Engineer: The starting design is a 79-residue minibinder against Natterin-3 from Lygus hesperus, possibly a single domain of it.

Target: MDSMPPILNIIRSQRANVYGPYEWVPSNGSIPENAVAAGVDSDSVTLYAGRAVHDGSILPAKIKDRAYVSFDGQEFIKSNFEVLVSNDTSWKYTDSNTGIPDGALQVGTTKEGTPLYMGRAMHSGSKTPGKILSDGCLYIPYGNAEHVHCSYEILVLNKLNE

Starting binder: MVKLEKINENHYKLIIGEENVLQISVLEYDDPVEYKEIYVNVQFPNGELEVYKFVFPEDDENAYEEIKEFIEELVEEYE

A model of the two together, with the target as the first chain:
């Protein structure tokens, strides 16, 4: 492994930020104040935007009592996760043909380094967040399975001067 | 100006100037394995993400100190 990671070049190239503030708050159960609401489960419990590790990837996650991620047709539960905290996010409609809008937050990455974004869609009475893959479709964890929606809302950062 | 703020062992902020804050989080993989896998997530203000994977023996008591040292090296590149 090189002694000078790519992050240092990225830091030096950053000039100005046009997006509102946000944080990733580590958790193993608690929901921090100002957690971004991402949906509502079929039992009327609020779902929050988060992420967790699965098999080398950082996956967008549905946060309820714990983190729920989908992978390879299945739903997995993680006890260590991070919760998105912000007052400056919104959800935009998009689909697999339109693609990723400006301001979309890169929530995760595959083990191969492909960016993952968070989206949400209605499924079985639940508005459920999940991962948007490179095919442009949203994959959500629900009912011990992974479900696919190619039209959905995507999580974006709000611009400061709008 | 560059300032590293430690919130706790799993959460740091790297403040660059007055308006640029990198969110740095430390996330341990919680599946049963014979070693520790720890991911450092560096999240940029523009929404881009850089992930660093660290692997330690399961009983390594210095893993989080080594991760802290890595994070501190990021500050040195701005000084």
């Amino acid at each position: 492994m090189d002694s000078m990671p790519p992050i240092l070049n990225i830091i030096r190239s950053q000039r100005a930020n046009v997006y509102g503030p946000y944080e990733w708050v580590p958790s193993n159960g608690s929901i921090p104040e100002n957690a971004v609401a991402a949906g509502v489960d079929s039992d009327s419990v609020t779902l929050y935007a988060g992420r967790a590790v699965h098999d080398g990837s950082i996956l967008p996650a549905k946060i309820k009592d714990r983190a729920y991620v989908s992978f390879d047709g299945q739903e997995f539960i993680k006890s260590n996760f991070e919760v998105l905290v912000s007052n400056d996010t919104s959800w935009k409609y998009t689909d697999s043909n339109t693609g990723i809008p400006d301001g979309a937050l890169q929530v995760g990455t595959t083990k191969e380094g492909t960016p993952l974004y968070m989206g949400r869609a209605m499924h079985s009475g639940s508005k459920t967040p999940g991962k948007i893959l490179s095919d442009g479709c949203l994959y959500i964890p629900y009912g011990n399975a992974e479900h696919v929606h190619c039209s959905y809302e995507i999580l974006v950062l709000n611009k400061l001067n709008e | 100006m560059v300032k590293l703020e430690k919130i706790n062992e799993n959460h740091y902020k790297l403040i660059i100037g007055e308006e640029n804050v990198l969110q740095i989080s430390v996330l341990e993989y919680d599946d049963p394995v014979e070693y520790k896998e720890i991911y450092v997530n560096v999240q940029f203000p523009n929404g881009e993400l850089e992930v660093y994977k660290f692997v330690f023996p399961e009983d390594d008591e210095n893993a989080y100190e080594e991760i802290k040292e890595f994070i501190e090296e990021l500050v040195e590149e701005y000084e």

How does it sit?

Analyst: Its strands lie across the target. Binder Leu27 rests against target Ala52, Val53 and Phe81, and the following loop reaches target Lys78. Binder Gln43 hydrogen-bonds to target Trp24, Arg51 and Gln106. Every structure and outcome here is computed, not measured.

Engineer: How does a variant with Ser25 to Arg, Gly47 to Met and Glu50 to Ala compare with the start?

Analyst: Its predicted affinity falls far short. The binder docks differently, losing hydrogen bonds from Ser25 to target Glu82 and from Gly47 to the target Gln106 backbone. No single mutation can be blamed.

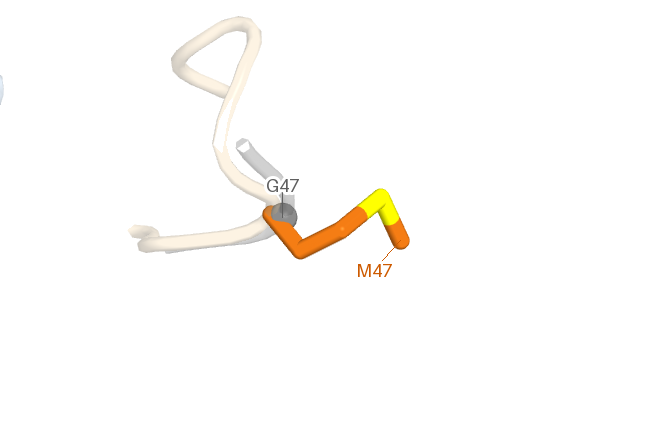
Gly47 to Met, with the old binder laid onto the new pose and no target residue near enough to draw; close-ups show old side chains gray, new ones orange and target residues blue. Dashes in these pictures mark polar contacts in a single prediction; only those that persist from model to model count as bonds in the text.

Engineer: Would Phe44 to Lys, Asn46 to Ser and Val51 to Ala be a gain or a loss?

Analyst: Neither, as modelled. Position 44 gives up hydrophobic contact with target Ile7 and Ile10. In a shifted pose, Ala51 forms backbone hydrogen bonds with target Leu8 and Asn9, which may compensate.

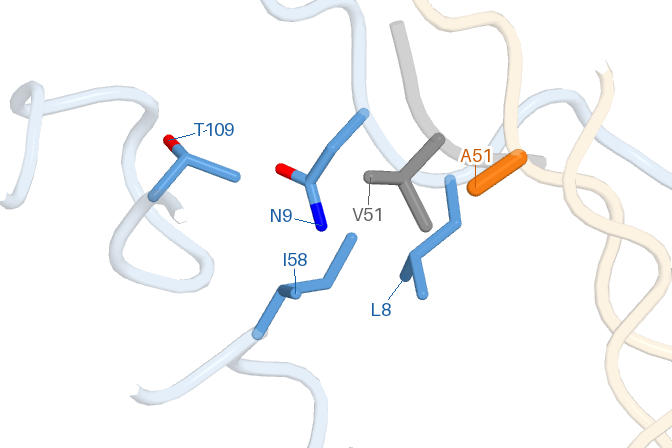
Val51 to Ala, with target Leu8, Asn9, Ile58 and Thr109.

Engineer: Do Tyr29 to Phe and Glu48 to Leu make a stronger binder?

Analyst: No, much weaker in prediction. Phe29, lacking the hydroxyl, loses the hydrogen bond to the target Asp55 backbone and only grazes target Val53 and His54. The pose shifts, and Leu48 could share the blame.

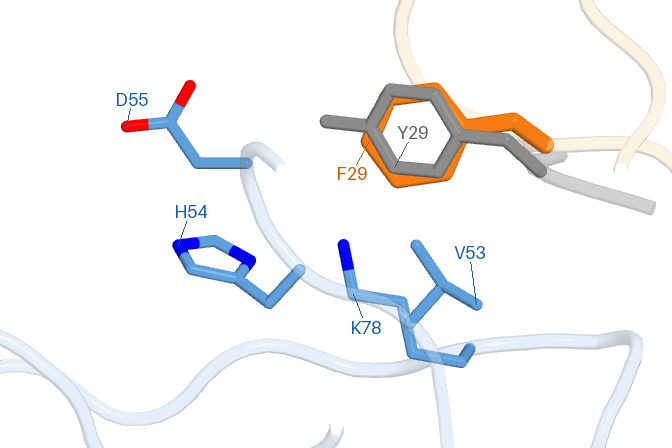
Tyr29 to Phe, with target Val53, His54, Asp55 and Lys78.

Engineer: How do Tyr39 to Thr, Pro45 to Asn and Gly47 to Met compare?

Analyst: Far below the start in predicted binding. Tyr39 originally covers target Val53, Gly56 and Ile58, and Pro45 meets target Asn17. No reliable placement emerges, so the new contacts are unknown.

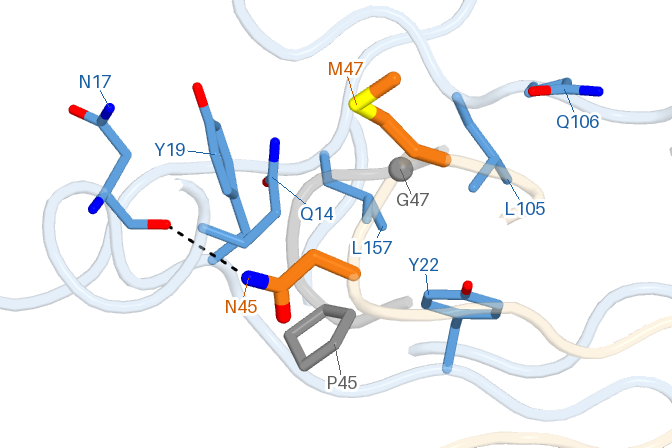
Pro45 to Asn and Gly47 to Met, with target Asn17, Tyr19 and Gln106.

Engineer: Gain or loss for Gln43 to Tyr, Pro45 to Val and Glu50 to Pro?

Analyst: A large predicted loss, again with an uncertain pose. Tyrosine may be unable to reproduce Gln43's hydrogen bonds, and proline could disrupt the strand.

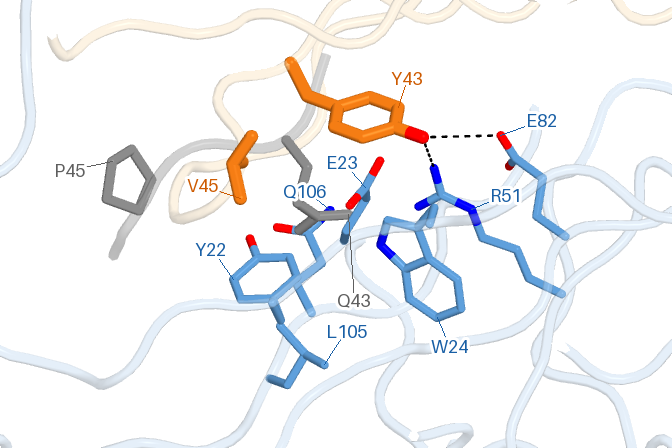
Gln43 to Tyr and Pro45 to Val, with target Trp24, Arg51 and Gln106.

Engineer: Is the variant with Gly17 to Asp and Tyr29 to Glu stronger?

Analyst: Yes, it is predicted stronger and becomes the working design. Glu29 keeps the contact with target Val53 and the bond to the target Asp55 backbone, so a ring seems unnecessary. Position 17 has no lasting contact either way, and binder Asp31 loses its salt bridge to target Lys78. The contacts leave the gain unexplained.

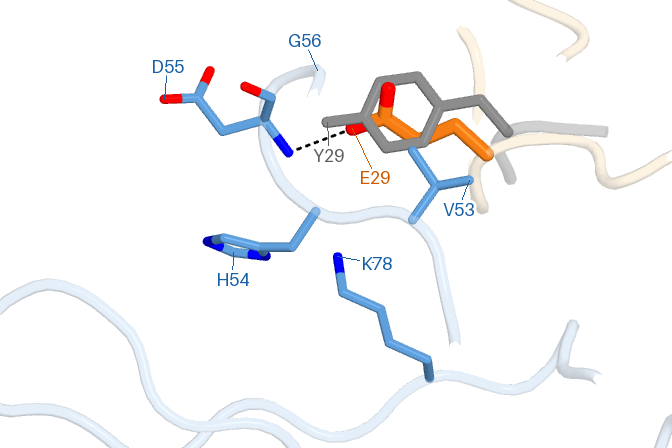
Tyr29 to Glu, with target Val53, Asp55 and Lys78.

Engineer: How do His11 to Gln and Glu29 to Asp compare with that working design?

Analyst: They match it closely in prediction. Gln11 rests on target Pro26, as histidine does. The shorter Asp29 trades the bond to target Asp55 for a salt bridge to target Lys78, apparently an even exchange.

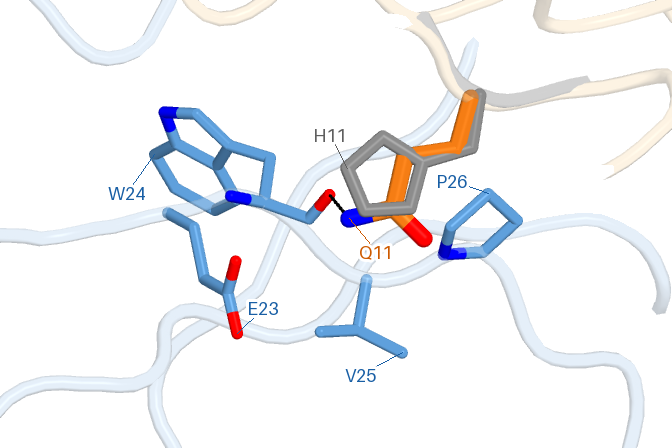
His11 to Gln, with target Glu23, Trp24 and Pro26.

Engineer: Would Glu19 to Asp, Leu49 to Ile and Glu50 to Lys help or hurt?

Analyst: They are expected to hurt badly. Ile49 stays against target Gln106 and Gly108 but loses the backbone hydrogen bond to Gln106. The pose shifts, taking binder Leu27 off target Ala52 and binder Tyr39 off target Ile58.

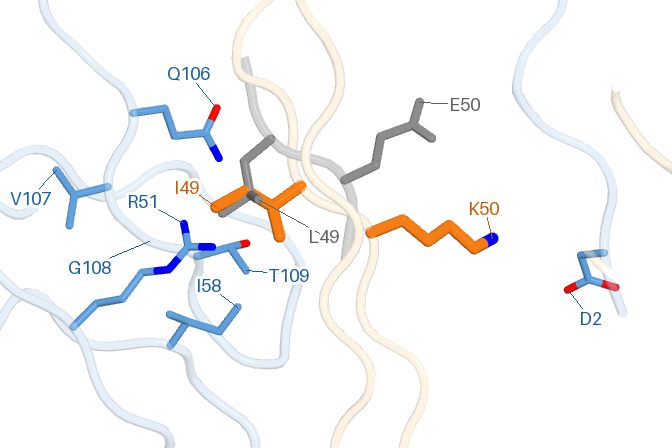
Leu49 to Ile and Glu50 to Lys, with target Gln106, Gly108 and Thr109.

Engineer: Is Glu29 to Asp with Glu50 to Lys any stronger?

Analyst: No, predicted equivalent. Asp29 again pairs with target Lys78, and Lys50 makes no stable contact. Its apparent harmlessness points to Ile49 or Asp19 in the previous variant.

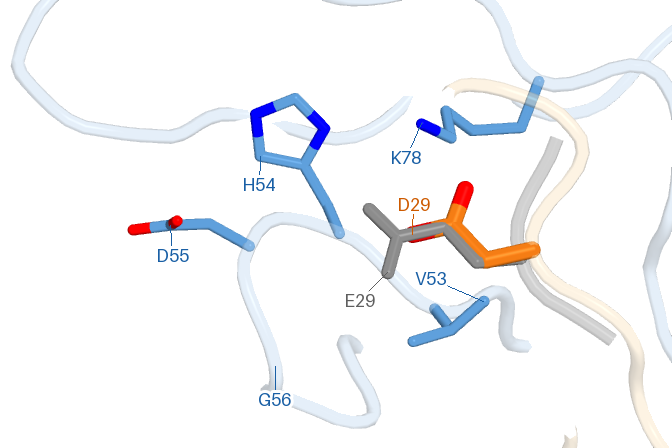
Glu29 to Asp, with target Val53, Asp55 and Lys78.

Engineer: Where do Tyr39 to Ile and Gly47 to Thr stand?

Analyst: Far below the working design in modelled affinity. Thr47 keeps its backbone bond and adds contacts, including target Tyr19 and Leu105. But Ile39 misses target Gly56, and binder Leu27 leaves target Ala52 and Asn80. Added bulk at 47 may disturb the fit elsewhere.

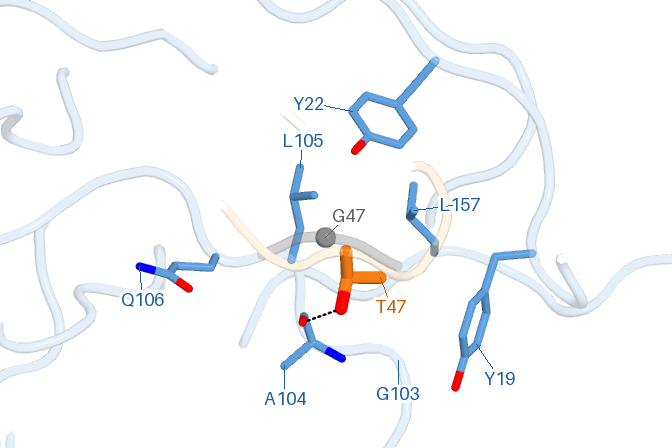
Gly47 to Thr, with target Tyr19, Leu105 and Gln106.

Engineer: Gain or loss for Leu27 to Arg, Phe44 to Leu and Leu49 to Asn?

Analyst: A large computed loss. Leu44 preserves its contacts, but Arg27 covers less of the target patch around Val53 and Phe81, and Asn49 only brushes target Gln106 and Gly108. The pose shifts, perhaps because polar groups replace two well-seated leucines.

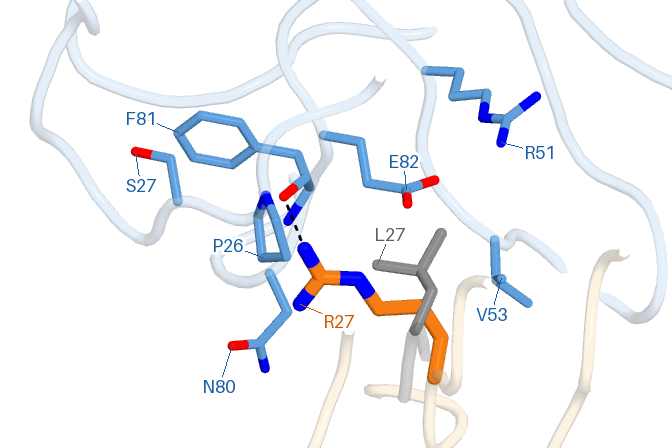
Leu27 to Arg, with target Val53, Asn80, Phe81 and Glu82.

Engineer: Do His11 to Gln, Glu29 to Asp and Asn41 to Ile bind more strongly?

Analyst: Yes, by prediction, and this becomes the working design. Position 41 moves from target Arg51 to a hydrophobic contact with target Ile58. In the shifted pose, Gln11 hydrogen-bonds to target Glu23 and Trp24, while binder Asp29 and Asp30 pair with target Lys78. The first two mutations are neutral without Ile41, so it probably makes the difference.

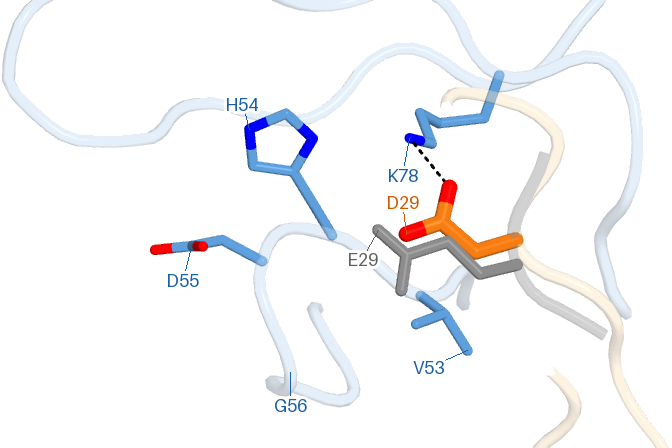
Glu29 to Asp, with target Val53, His54 and Lys78.

Engineer: How do Ser25 to Asp and Glu48 to Met compare with it?

Analyst: They fall far short in prediction. Ser25 hydrogen-bonds to both target Arg51 and Glu82. Aspartate forms a salt bridge with the arginine but sits near the like-charged glutamate, a plausible penalty. Position 48 remains marginal to the interface.

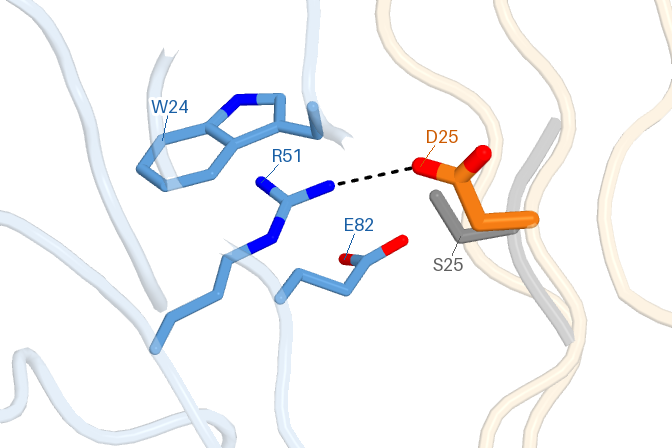
Ser25 to Asp, with target Trp24, Arg51 and Glu82.

Engineer: Would Ile16 to Leu and Asp31 to Ser be a gain or a loss?

Analyst: Neither is predicted. Position 16 loses only a glancing contact. Ser31 replaces the salt bridge to target Lys78 with a hydrogen bond, perhaps enough with two aspartates nearby.

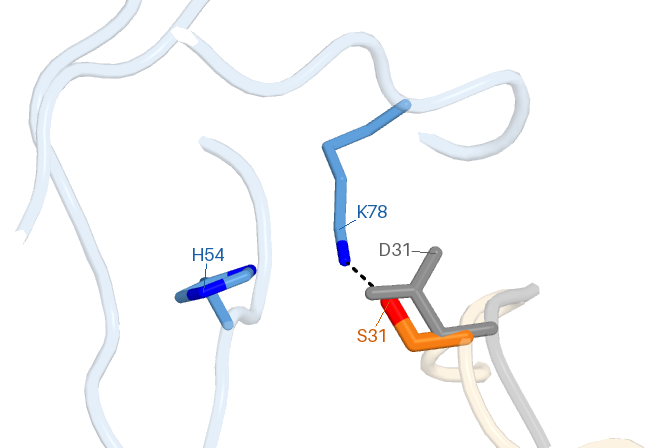
Asp31 to Ser, with target His54 and Lys78.

Engineer: Is a variant with Leu49 to Ile and Glu79 to Leu stronger?

Analyst: No, it models as much weaker. Position 79 stays off the target, while Ile49 trades target Thr109 for Gln106. Binder Ser25 loses its bond to target Arg51, and binder Leu27 leaves target Ala52. Both Ile49 variants do poorly, so branching near the backbone may fit badly here.

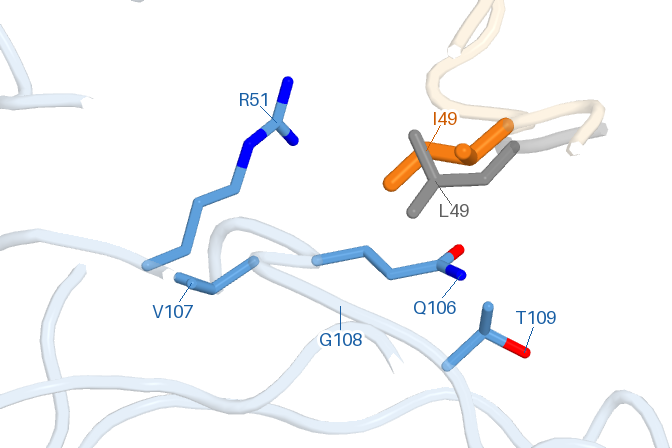
Leu49 to Ile, with target Gln106, Gly108 and Thr109.

Engineer: How do Asp31 to Glu, Glu50 to Phe and Tyr78 to Ile compare?

Analyst: Predicted affinity is about level. Glu31 keeps the salt bridge, Phe50 gains target Pro6, Ile7 and Ile10, and Ile78 meets target Leu8 and Ile11. Binder Gln23 loses its bonds to the backbone of target Tyr22 and Trp24, possibly cancelling the benefit.

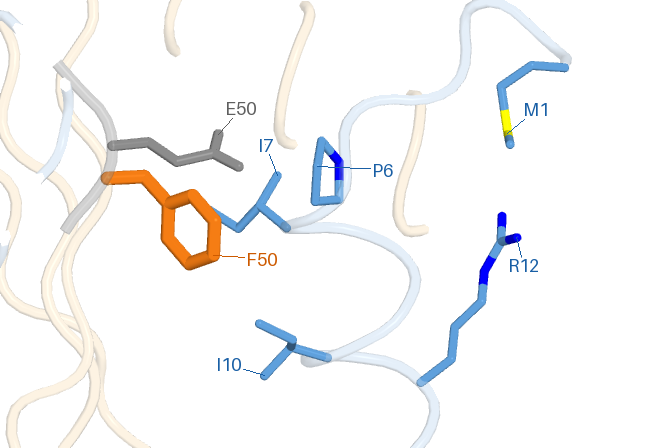
Glu50 to Phe, with target Pro6, Ile7 and Ile10.

Engineer: Which design is best overall?

Analyst: The one carrying His11 to Gln, Gly17 to Asp, Tyr29 to Asp and Asn41 to Ile. It has a confidently modelled interface and is predicted to bind far better than the start.

Final binder: MVKLEKINENQYKLIIDEENVLQISVLEDDDPVEYKEIYVIVQFPNGELEVYKFVFPEDDENAYEEIKEFIEELVEEYE

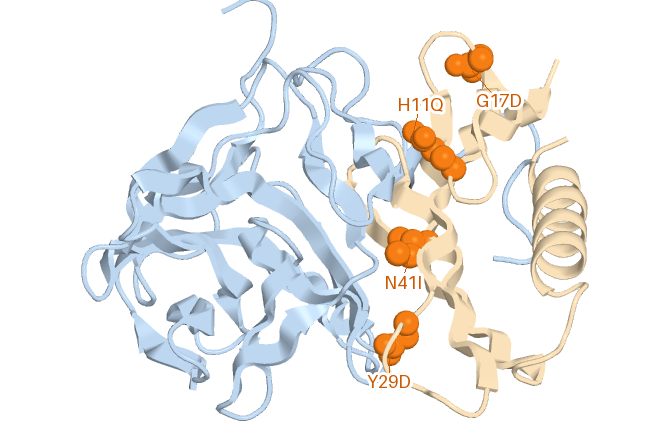
The whole final complex, target pale blue and binder pale orange, with side chains that differ from the start as orange spheres.

Engineer: What does this target want from a binder?

Analyst: The predictions favor hydrophobic side chains at binder Leu27, Tyr39, Ile41 and Leu49, covering target Val53, Phe81, Ile58 and Gly108. They favor neutral hydrogen-bonding groups at binder Gln11, Gln23, Ser25 and Gln43, facing target residues 22 to 24, Arg51 and Glu82. An acidic binder loop at 29 to 31 suits target Lys78, though serine is tolerated at 31.

They disfavor variants with charge at binder 25 or 27, phenylalanine at 29, larger residues replacing Gly47, or substitutes for Tyr39, Gln43 or Leu49. Those mutations all come in combinations, so individual blame remains an inference. Extra hydrophobic contact with the target's N-terminal stretch brings no clear predicted gain.